# Side-chain recognition between a minibinder and a putative restriction endonuclease

The target is a putative restriction endonuclease from *Streptoalloteichus*.

Target sequence: MAAPADTSFDPLVEFAGMWDTHLAERHLPYEGLGAAKYDCLGGRLILSLYESAANAHAAGKLYKLLDNTAETVGYRAYLTLNLQFSSNRWIQPDVSVLSAPAKGELWVPAAKFVVPVECVSPSSRRRDRIDKPALCASS

Starting minibinder sequence: MSELLKKLKKYGKKGKPVDVDDDGDMEITIYIFPPKKDKDEKKKKFIERLLEKLLKKATKEEIPELEENGKVIIVKIRVSFDD

Predicted complex (target, then binder):
Amino acid sequence: MAAPADTSFDPLVEFAGMWDTHLAERHLPYEGLGAAKYDCLGGRLILSLYESAANAHAAGKLYKLLDNTAETVGYRAYLTLNLQFSSNRWIQPDVSVLSAPAKGELWVPAAKFVVPVECVSPSSRRRDRIDKPALCASS
Amino acid sequence: MSELLKKLKKYGKKGKPVDVDDDGDMEITIYIFPPKKDKDEKKKKFIERLLEKLLKKATKEEIPELEENGKVIIVKIRVSFDD
């Protein structure tokens, strides 16, 4: 009689501190979180959950400004990409301008990035101390 | 590029971090990978144009934070897109 599989293995717990691109490709997105962003800082996975409608609008305005400026010099802006520094270090900027096209790449080398940009809305700043999605920090 | 960095440092030194109301402001963190000499002229021109546009949208109490670690320049600017 086998135990339920979902109670015996949790990638967020089992791979704590060990995350890299290979583990991310096999185990992310994490089931049950919905839309989320995942940064990795030397093996430590950092999760960011939903943005409000106000944040989505502001990020869209930022994208428009960045892409319009990028076009003046032959660059292009992109929404969220995986900016890879190493096998276990990456971030997912909200908007980025690249000097060369990102054709189908899941992990985009840092050398292609001109400016990655991250947005934090004023309302999300107040919620930084309230860590509702503490799945990686189940201590 | 050096000229823009000096401008940002001067702007940041004038102000302290200000905890203002969150009505429509957005904090933007920009990671600038410095150009490797003068063959990156398009990159320099883009960064200059971008920073000029962002500074026009910066709140009056915006305090740009600059950090240099030799490989990347981190700029934090609070801007308003609602007006």
């Amino acid at each position: 009689m086998a135990a339920p599989a979902d109670t015996s293995f949790d990638p967020l717990v089992e791979f704590a501190g060990m995350w890299d691109t290979h583990l991310a490709e096999r185990h992310l997105p994490y089931e049950g979180l919905g839309a989320a962003k995942y940064d990795c800082l030397g093996g430590r996975l950092i999760l960011s959950l939903y943005e409000s409608a106000a944040n989505a609008h502001a990020a869209g305005k930022l994208y428009k400004l960045l892409d319009n400026t990028a076009e003046t010099v032959g660059y292009r802006a992109y929404l969220t990409l995986n900016l890879q520094f190493s096998s276990n270090r990456w971030i997912q900027p909200d908007v980025s301008v690249l000097s060369a096209p990102a054709k189908g790449e899941l992990w985009v080398p840092a050398a292609k990035f001109v400016v990655p940009v991250e947005c934090v809305s004023p309302s999300s700043r107040r919620r930084d101390r309230i860590d509702k999605p503490a799945l990686c920090a189940s201590s | 590029m050096s000229e823009l960095l000096k401008k940002l440092k001067k702007y940041g030194k004038k102000g302290k971090p200000v905890d203002v109301d969150d009505d429509g402001d957005m904090e933007i963190t920009i990671y600038i990978f410095p150009p490797k000499k003068d063959k990156d002229e398009k990159k320099k021109k883009f960064i200059e144009r971008l920073l000029e546009k962002l500074l026009k949208k910066a709140t009056k109490e915006e305090i740009p934070e600059l950090e240099e670690n030799g490989k990347v320049i981190i700029v934090k600017i609070r801007v308003s897109f609602d007006d």

All structures and binding effects described here were computed, and however plausible, they are not measurements.

## 1. D25→E + F46→I

Binder loop residue D25 grazed target S121, while F46, in the second helix, lay against target T69, A70, V73, Y75, V97, V114 and V115. The pair was computed to be neutral, so the starting design remained the current lead. E25 made no steady contact, and I46 no longer reached the three strand valines. New packing elsewhere, including binder I47 against target V114, may have compensated.

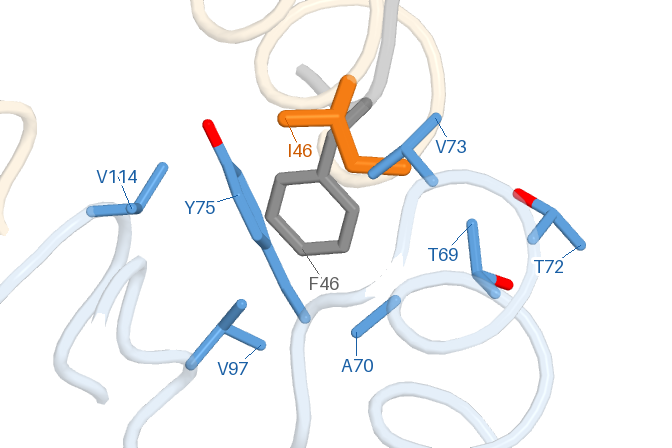
F46→I near target T69, A70, V73, Y75, V97 and V114, with the old side chain gray, the new one orange and target residues blue. The close-ups each come from a single predicted structure, whose polar contacts are dashed; only those that persist from model to model count as bonds in the text.

## 2. T29→I + N69→K

T29, in the binder's first strand, formed a backbone hydrogen bond with target E118; N69, in its second strand, had no lasting contact. Together the mutations gave a predicted gain, and the variant became the current lead. I29 kept the bond and added packing against target V120, while K69 reached target A137. Either added contact could have contributed.

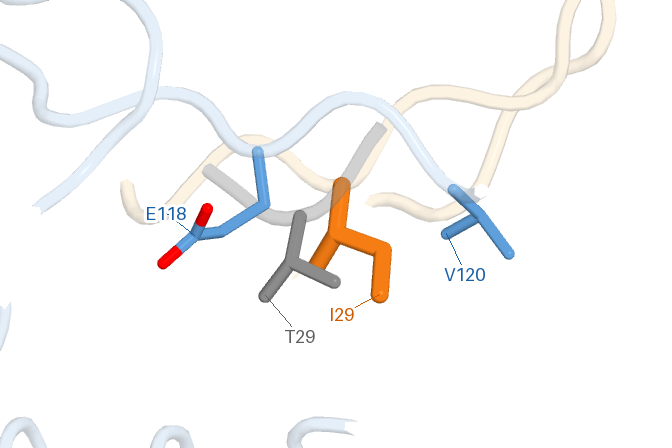
T29→I beside target E118 and V120.

## 3. E27→R

Binder E27, also in the first strand, rested against target V120 and bonded to its backbone. Arginine was expected to help and was carried forward. It preserved both interactions, and binder I29 now touched target D128. The new positive charge sat close to target R125, which would ordinarily repel it, so the contacts offered no clear explanation.

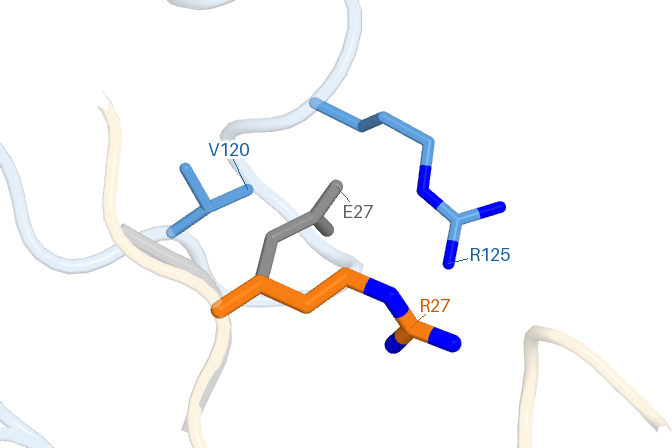
E27→R with target V120 and R125.

## 4. K69→V

Binder K69 now lay against P133 and A137 of a target helix. Valine made no predicted difference and was not adopted. It retained only the A137 contact, suggesting that neither lysine's charge nor its reach to P133 was essential.

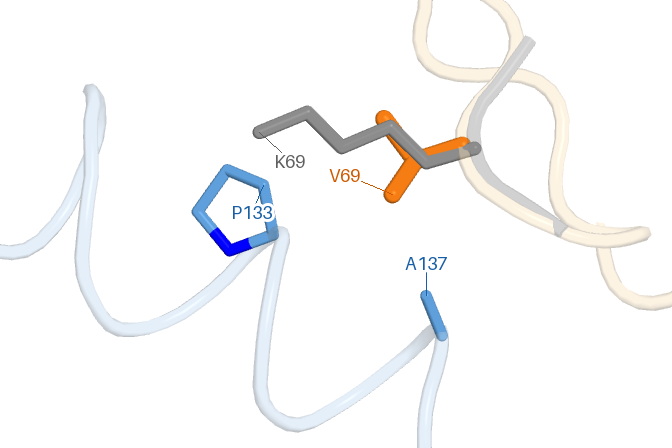
K69→V next to target P133 and A137.

## 5. K43→F

In the binder's second helix, K43 touched target V114 and hydrogen-bonded through its backbone to target Y75. By the model, the phenylalanine variant was more likely to bind, and it became the current lead. F43 had the same partners, and binder F33 gained packing against V114. An aromatic ring probably suited this nonpolar surface better than a flexible, charged chain.

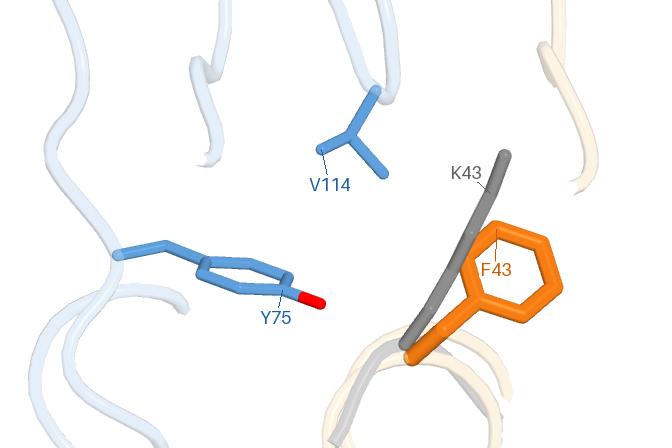
K43→F alongside target Y75 and V114.

## 6. F33→W + F46→L

Binder loop residue F33 contacted target L83, F113, V114, P116 and C136, with a backbone bond to V114. Binder F46 spanned the patch between the target's helix and strand valines. The combination was computed to be unfavorable and was discarded.

The binder shifted position. W33 touched target L83, F85 and P116 but lost the backbone bond, L46 missed the strand valines, and binder Y31 left target K132, P133 and C136. A bulkier ring at one site, a smaller side chain at the other, or both may have disturbed the fit.

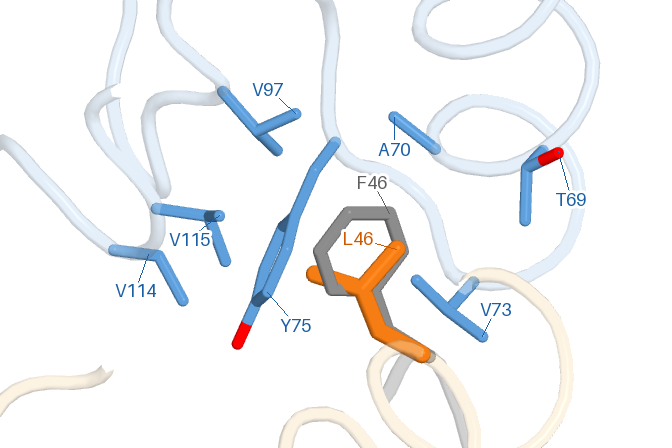
F46→L among target T69, A70, V73, Y75, V97, V114 and V115.

## 7. I29→T + K42→R

Binder I29 leaned on target V120 and D128, and K42, in the second helix, on target Y75. The predicted effect was negligible, leaving the current lead in place. T29 kept only its backbone bond to target E118, while R42 extended its contacts to target V73. Either these changes offset each other, or the isoleucine's packing mattered little.

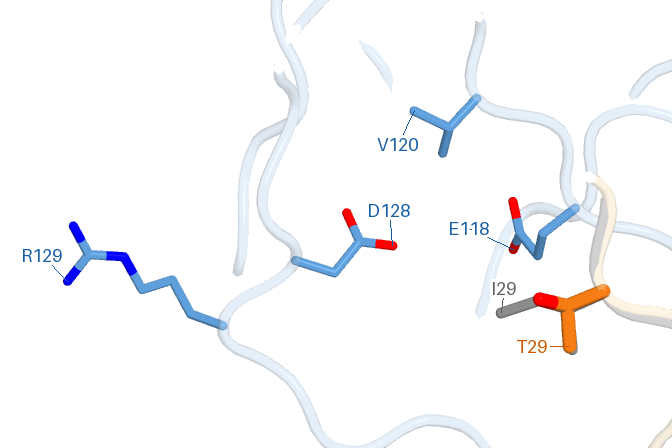
I29→T near target E118, V120, D128 and R129.

## 8. I29→L + D40→V

Binder I29 bonded to the backbone of target E118 and covered V120 and D128; binder loop residue D40 only brushed target Y75. This pair brought a predicted loss and was dropped. L29 kept the same partners and V40 had none, so the contacts did not explain the result. Leucine favors strands less than β-branched isoleucine or threonine, but an exposed valine replacing aspartate could equally have been responsible.

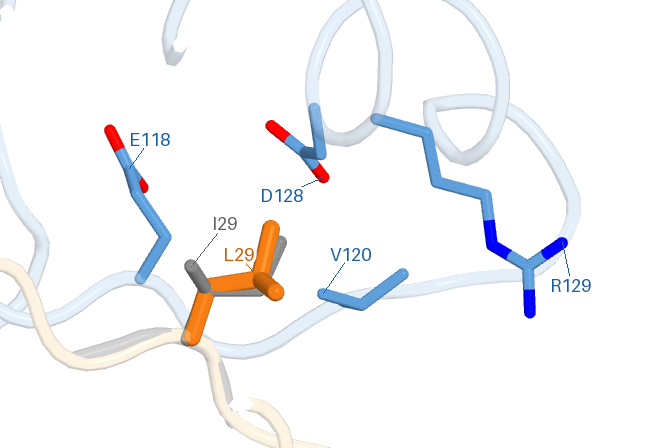
I29→L with target E118, V120, D128 and R129.

## 9. M26→I

M26, in the binder's first strand, sat against target A58 and C119. Isoleucine was expected neither to help nor to hurt, and methionine stayed. I26 touched the same residues, suggesting that the site accepted either hydrophobic shape.

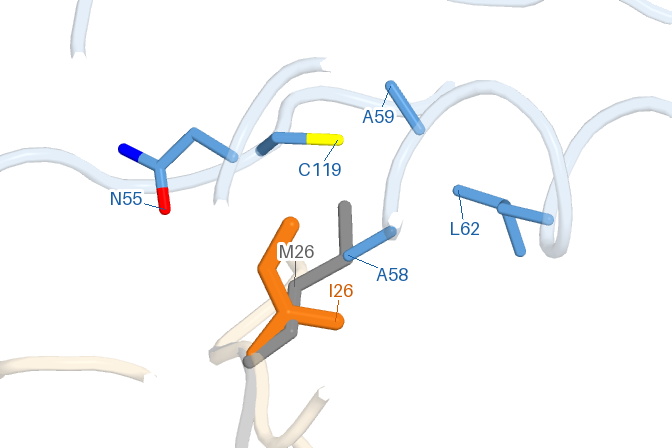
M26→I among target N55, A58, A59, L62 and C119.

## 10. K36→S + F46→I

Binder loop residue K36 had no stable partner, whereas F46 contacted the target from T69 across to V114 and V115. The variant was far less likely to bind, by the model, and was rejected.

S36 also stayed clear of the target, and I46 retained only target T69, A70 and V73. Binder F43 lost its bond to target Y75, and binder F33 traded packing on target V114 for F85. Removing the ring may have loosened this cluster. However, the same mutation was tolerated in variant 1, so its cost apparently depended on the surrounding sequence, or K36→S contributed.

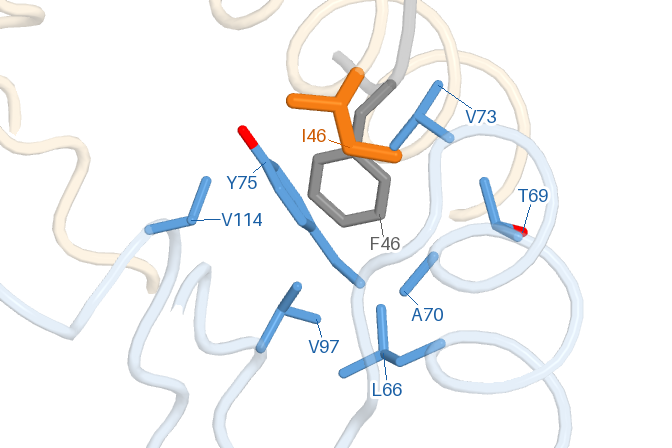
F46→I facing target L66, T69, A70, V73, Y75, V97 and V114.

## 11. F43→I + K69→M

Binder F43 engaged target Y75 and V114, and binder K69 touched target P133 and A137. The two mutations were expected to hurt and were not kept. I43 packed against both of its partners but lacked the backbone bond, while M69 lost steady contact. Binder F33 also left V114, and binder F46 left Y75. Since valine had been tolerated at position 69, losing the ring at 43 seemed the likelier cause, although it was not isolated.

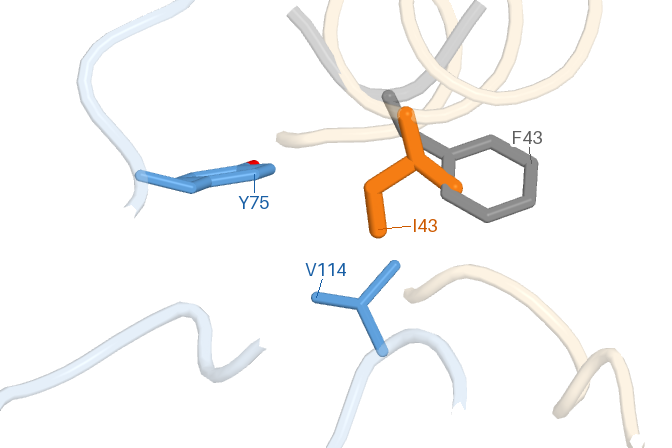
F43→I beside target Y75 and V114.

## 12. R49→K

From the binder's second helix, R49 hydrogen-bonded to target T72. Lysine produced no appreciable predicted change, so arginine was retained. K49 gave up the bond and lay against target T69 instead. The bond probably contributed little, as is common where water competes for polar groups.

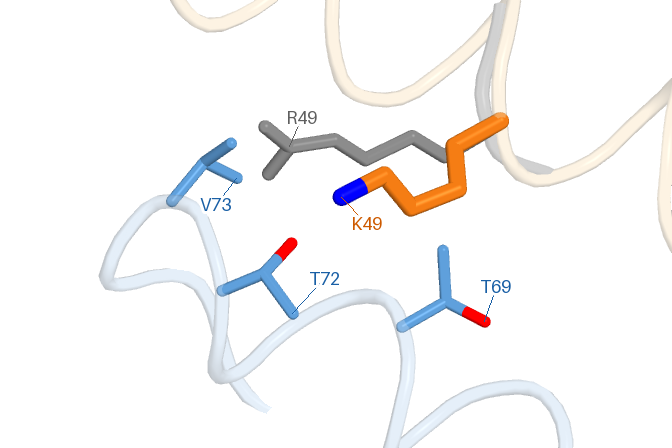
R49→K near target T69, T72 and V73.

## 13. K53→M + F81→D

Binder K53, farther along that helix, touched target L65 and T69 and hydrogen-bonded to the latter. F81, near the binder's C terminus, covered target K61 and L62. The result was a predicted loss, and the current lead stood.

M53 barely reached the target helix, D81 made no steady contact, and binder M26 and I28 both left target C119. Aspartate is a poor partner for leucine, so uncovering L62 was a plausible cause, though the change at 53 may have shared the cost.

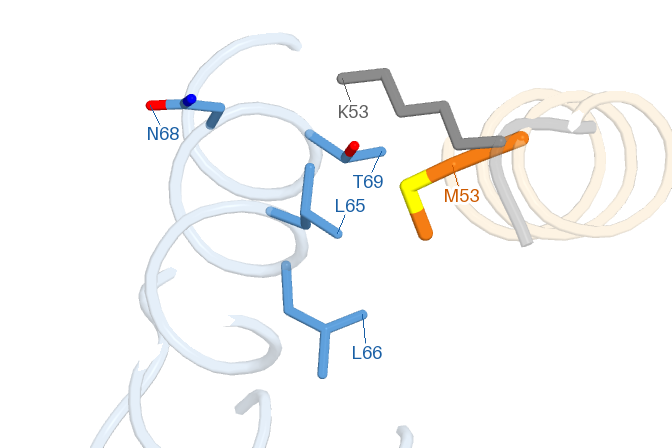
K53→M along target L65, L66, N68 and T69.

## 14. I30→R + F46→V

I30, in the binder's first strand, packed against target V117, and binder F46 filled its broad nonpolar patch. The pair was computed to be strongly unfavorable and was abandoned. No reliable binding arrangement emerged, so new contacts could not be assigned. Arginine presumably forced a charge into a hydrophobic site, while valine was probably too small to replace the ring.

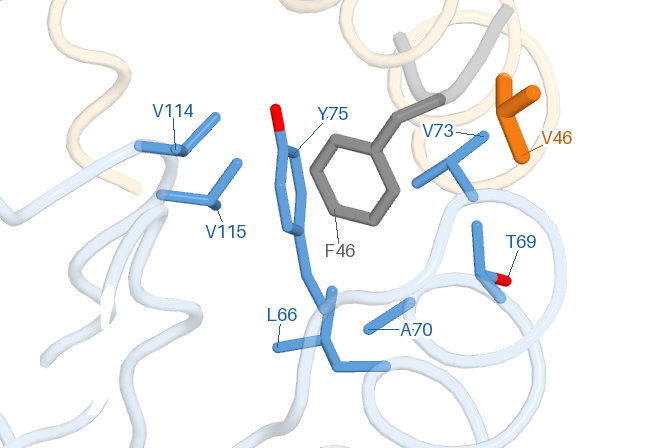
F46→V with target L66, T69, A70, V73, Y75, V114 and V115.

## 15. V20→D

Binder V20 occupied a loop without consistent target contact. With aspartate, the design was about as likely to bind, by the model, and the mutation was set aside. D20 only skimmed target P122, apparently too peripheral for its charge to matter.

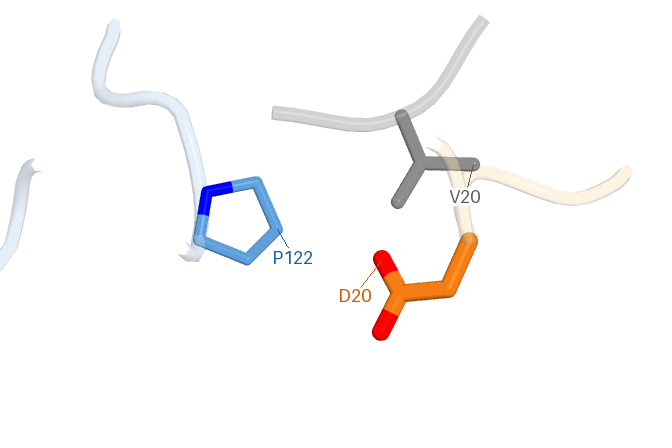
V20→D near target P122, with the old binder superimposed on the new pose.

## 16. M26→K + K69→H

Binder M26 contacted target A58 and C119, and binder K69 contacted target P133 and A137. Neither a gain nor a loss was predicted, and the current lead was unchanged. K26 kept A58 and exchanged C119 packing for a hydrogen bond to target N55; H69 held only A137. Lysine's hydrocarbon stem may have partly substituted for methionine while its tip found a polar partner.

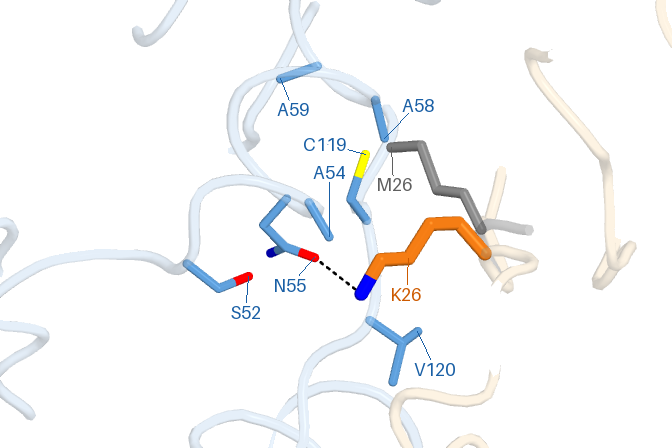
M26→K among target S52, A54, N55, A58, A59, C119 and V120.

## 17. K57→R

K57, in the binder's second helix, made only glancing contact with target L65. Arginine was computed to be neutral and was not carried forward. R57 packed against L65, but binder K53 lost its packing against target T69. This small rearrangement apparently offered no net advantage.

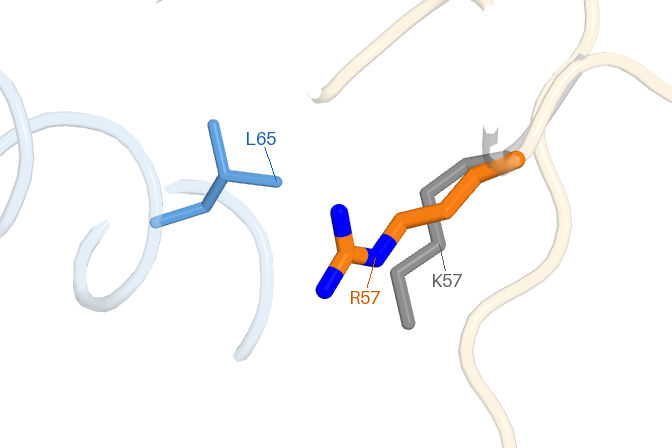
K57→R beside target L65.

## The final design

The best design was variant 5, carrying E27→R + T29→I + K43→F + N69→K. By the model, it was far more likely to bind than the starting design, and its interface was predicted with confidence.

Final sequence: MSELLKKLKKYGKKGKPVDVDDDGDMRIIIYIFPPKKDKDEKFKKFIERLLEKLLKKATKEEIPELEEKGKVIIVKIRVSFDD

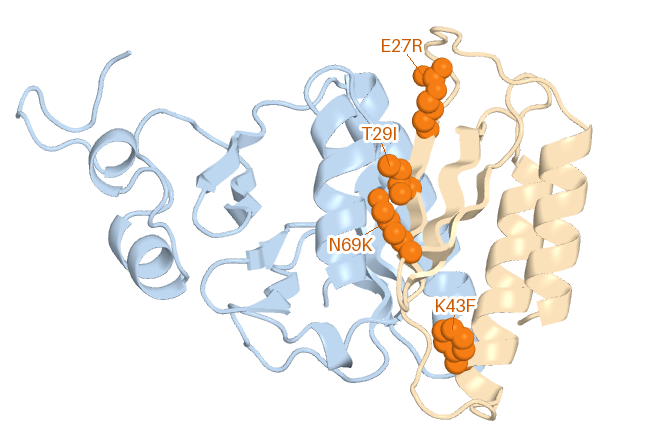
The final complex, with the target pale blue, the binder pale orange and side chains differing from the start as orange spheres.

## What the target wants from a binder

The predictions favored a binder strand paired with the target's strand edge, through backbone bonds from binder R27, I29 and Y31 to target V120, E118 and P116, extended by binder F33 to target V114. Hydrophobic binder I28 and I30 covered target V117. Arginine was preferred to glutamate at binder position 27 despite nearby target R125, while 29 appeared to accept either isoleucine or threonine.

Aromatic rings seemed to carry much of the remaining interface. Binder F33, F43 and F46 gathered around target V114, Y31 reached the helix bearing target P133, and F81 covered target L62. Of these, only F43's benefit was isolated. Binder positions 20, 26, 49, 57 and 69 tolerated alternatives without predicted improvement.

The predictions argued against smaller aliphatic residues at binder positions 43 and 46, tryptophan at 33, leucine at 29, and charges at 30 or 81. Each warning came from paired mutations, and isoleucine at 46 was tolerated once. Overall, they favored preserving the backbone pairing and keeping well-fitted rings on the target's nonpolar surfaces.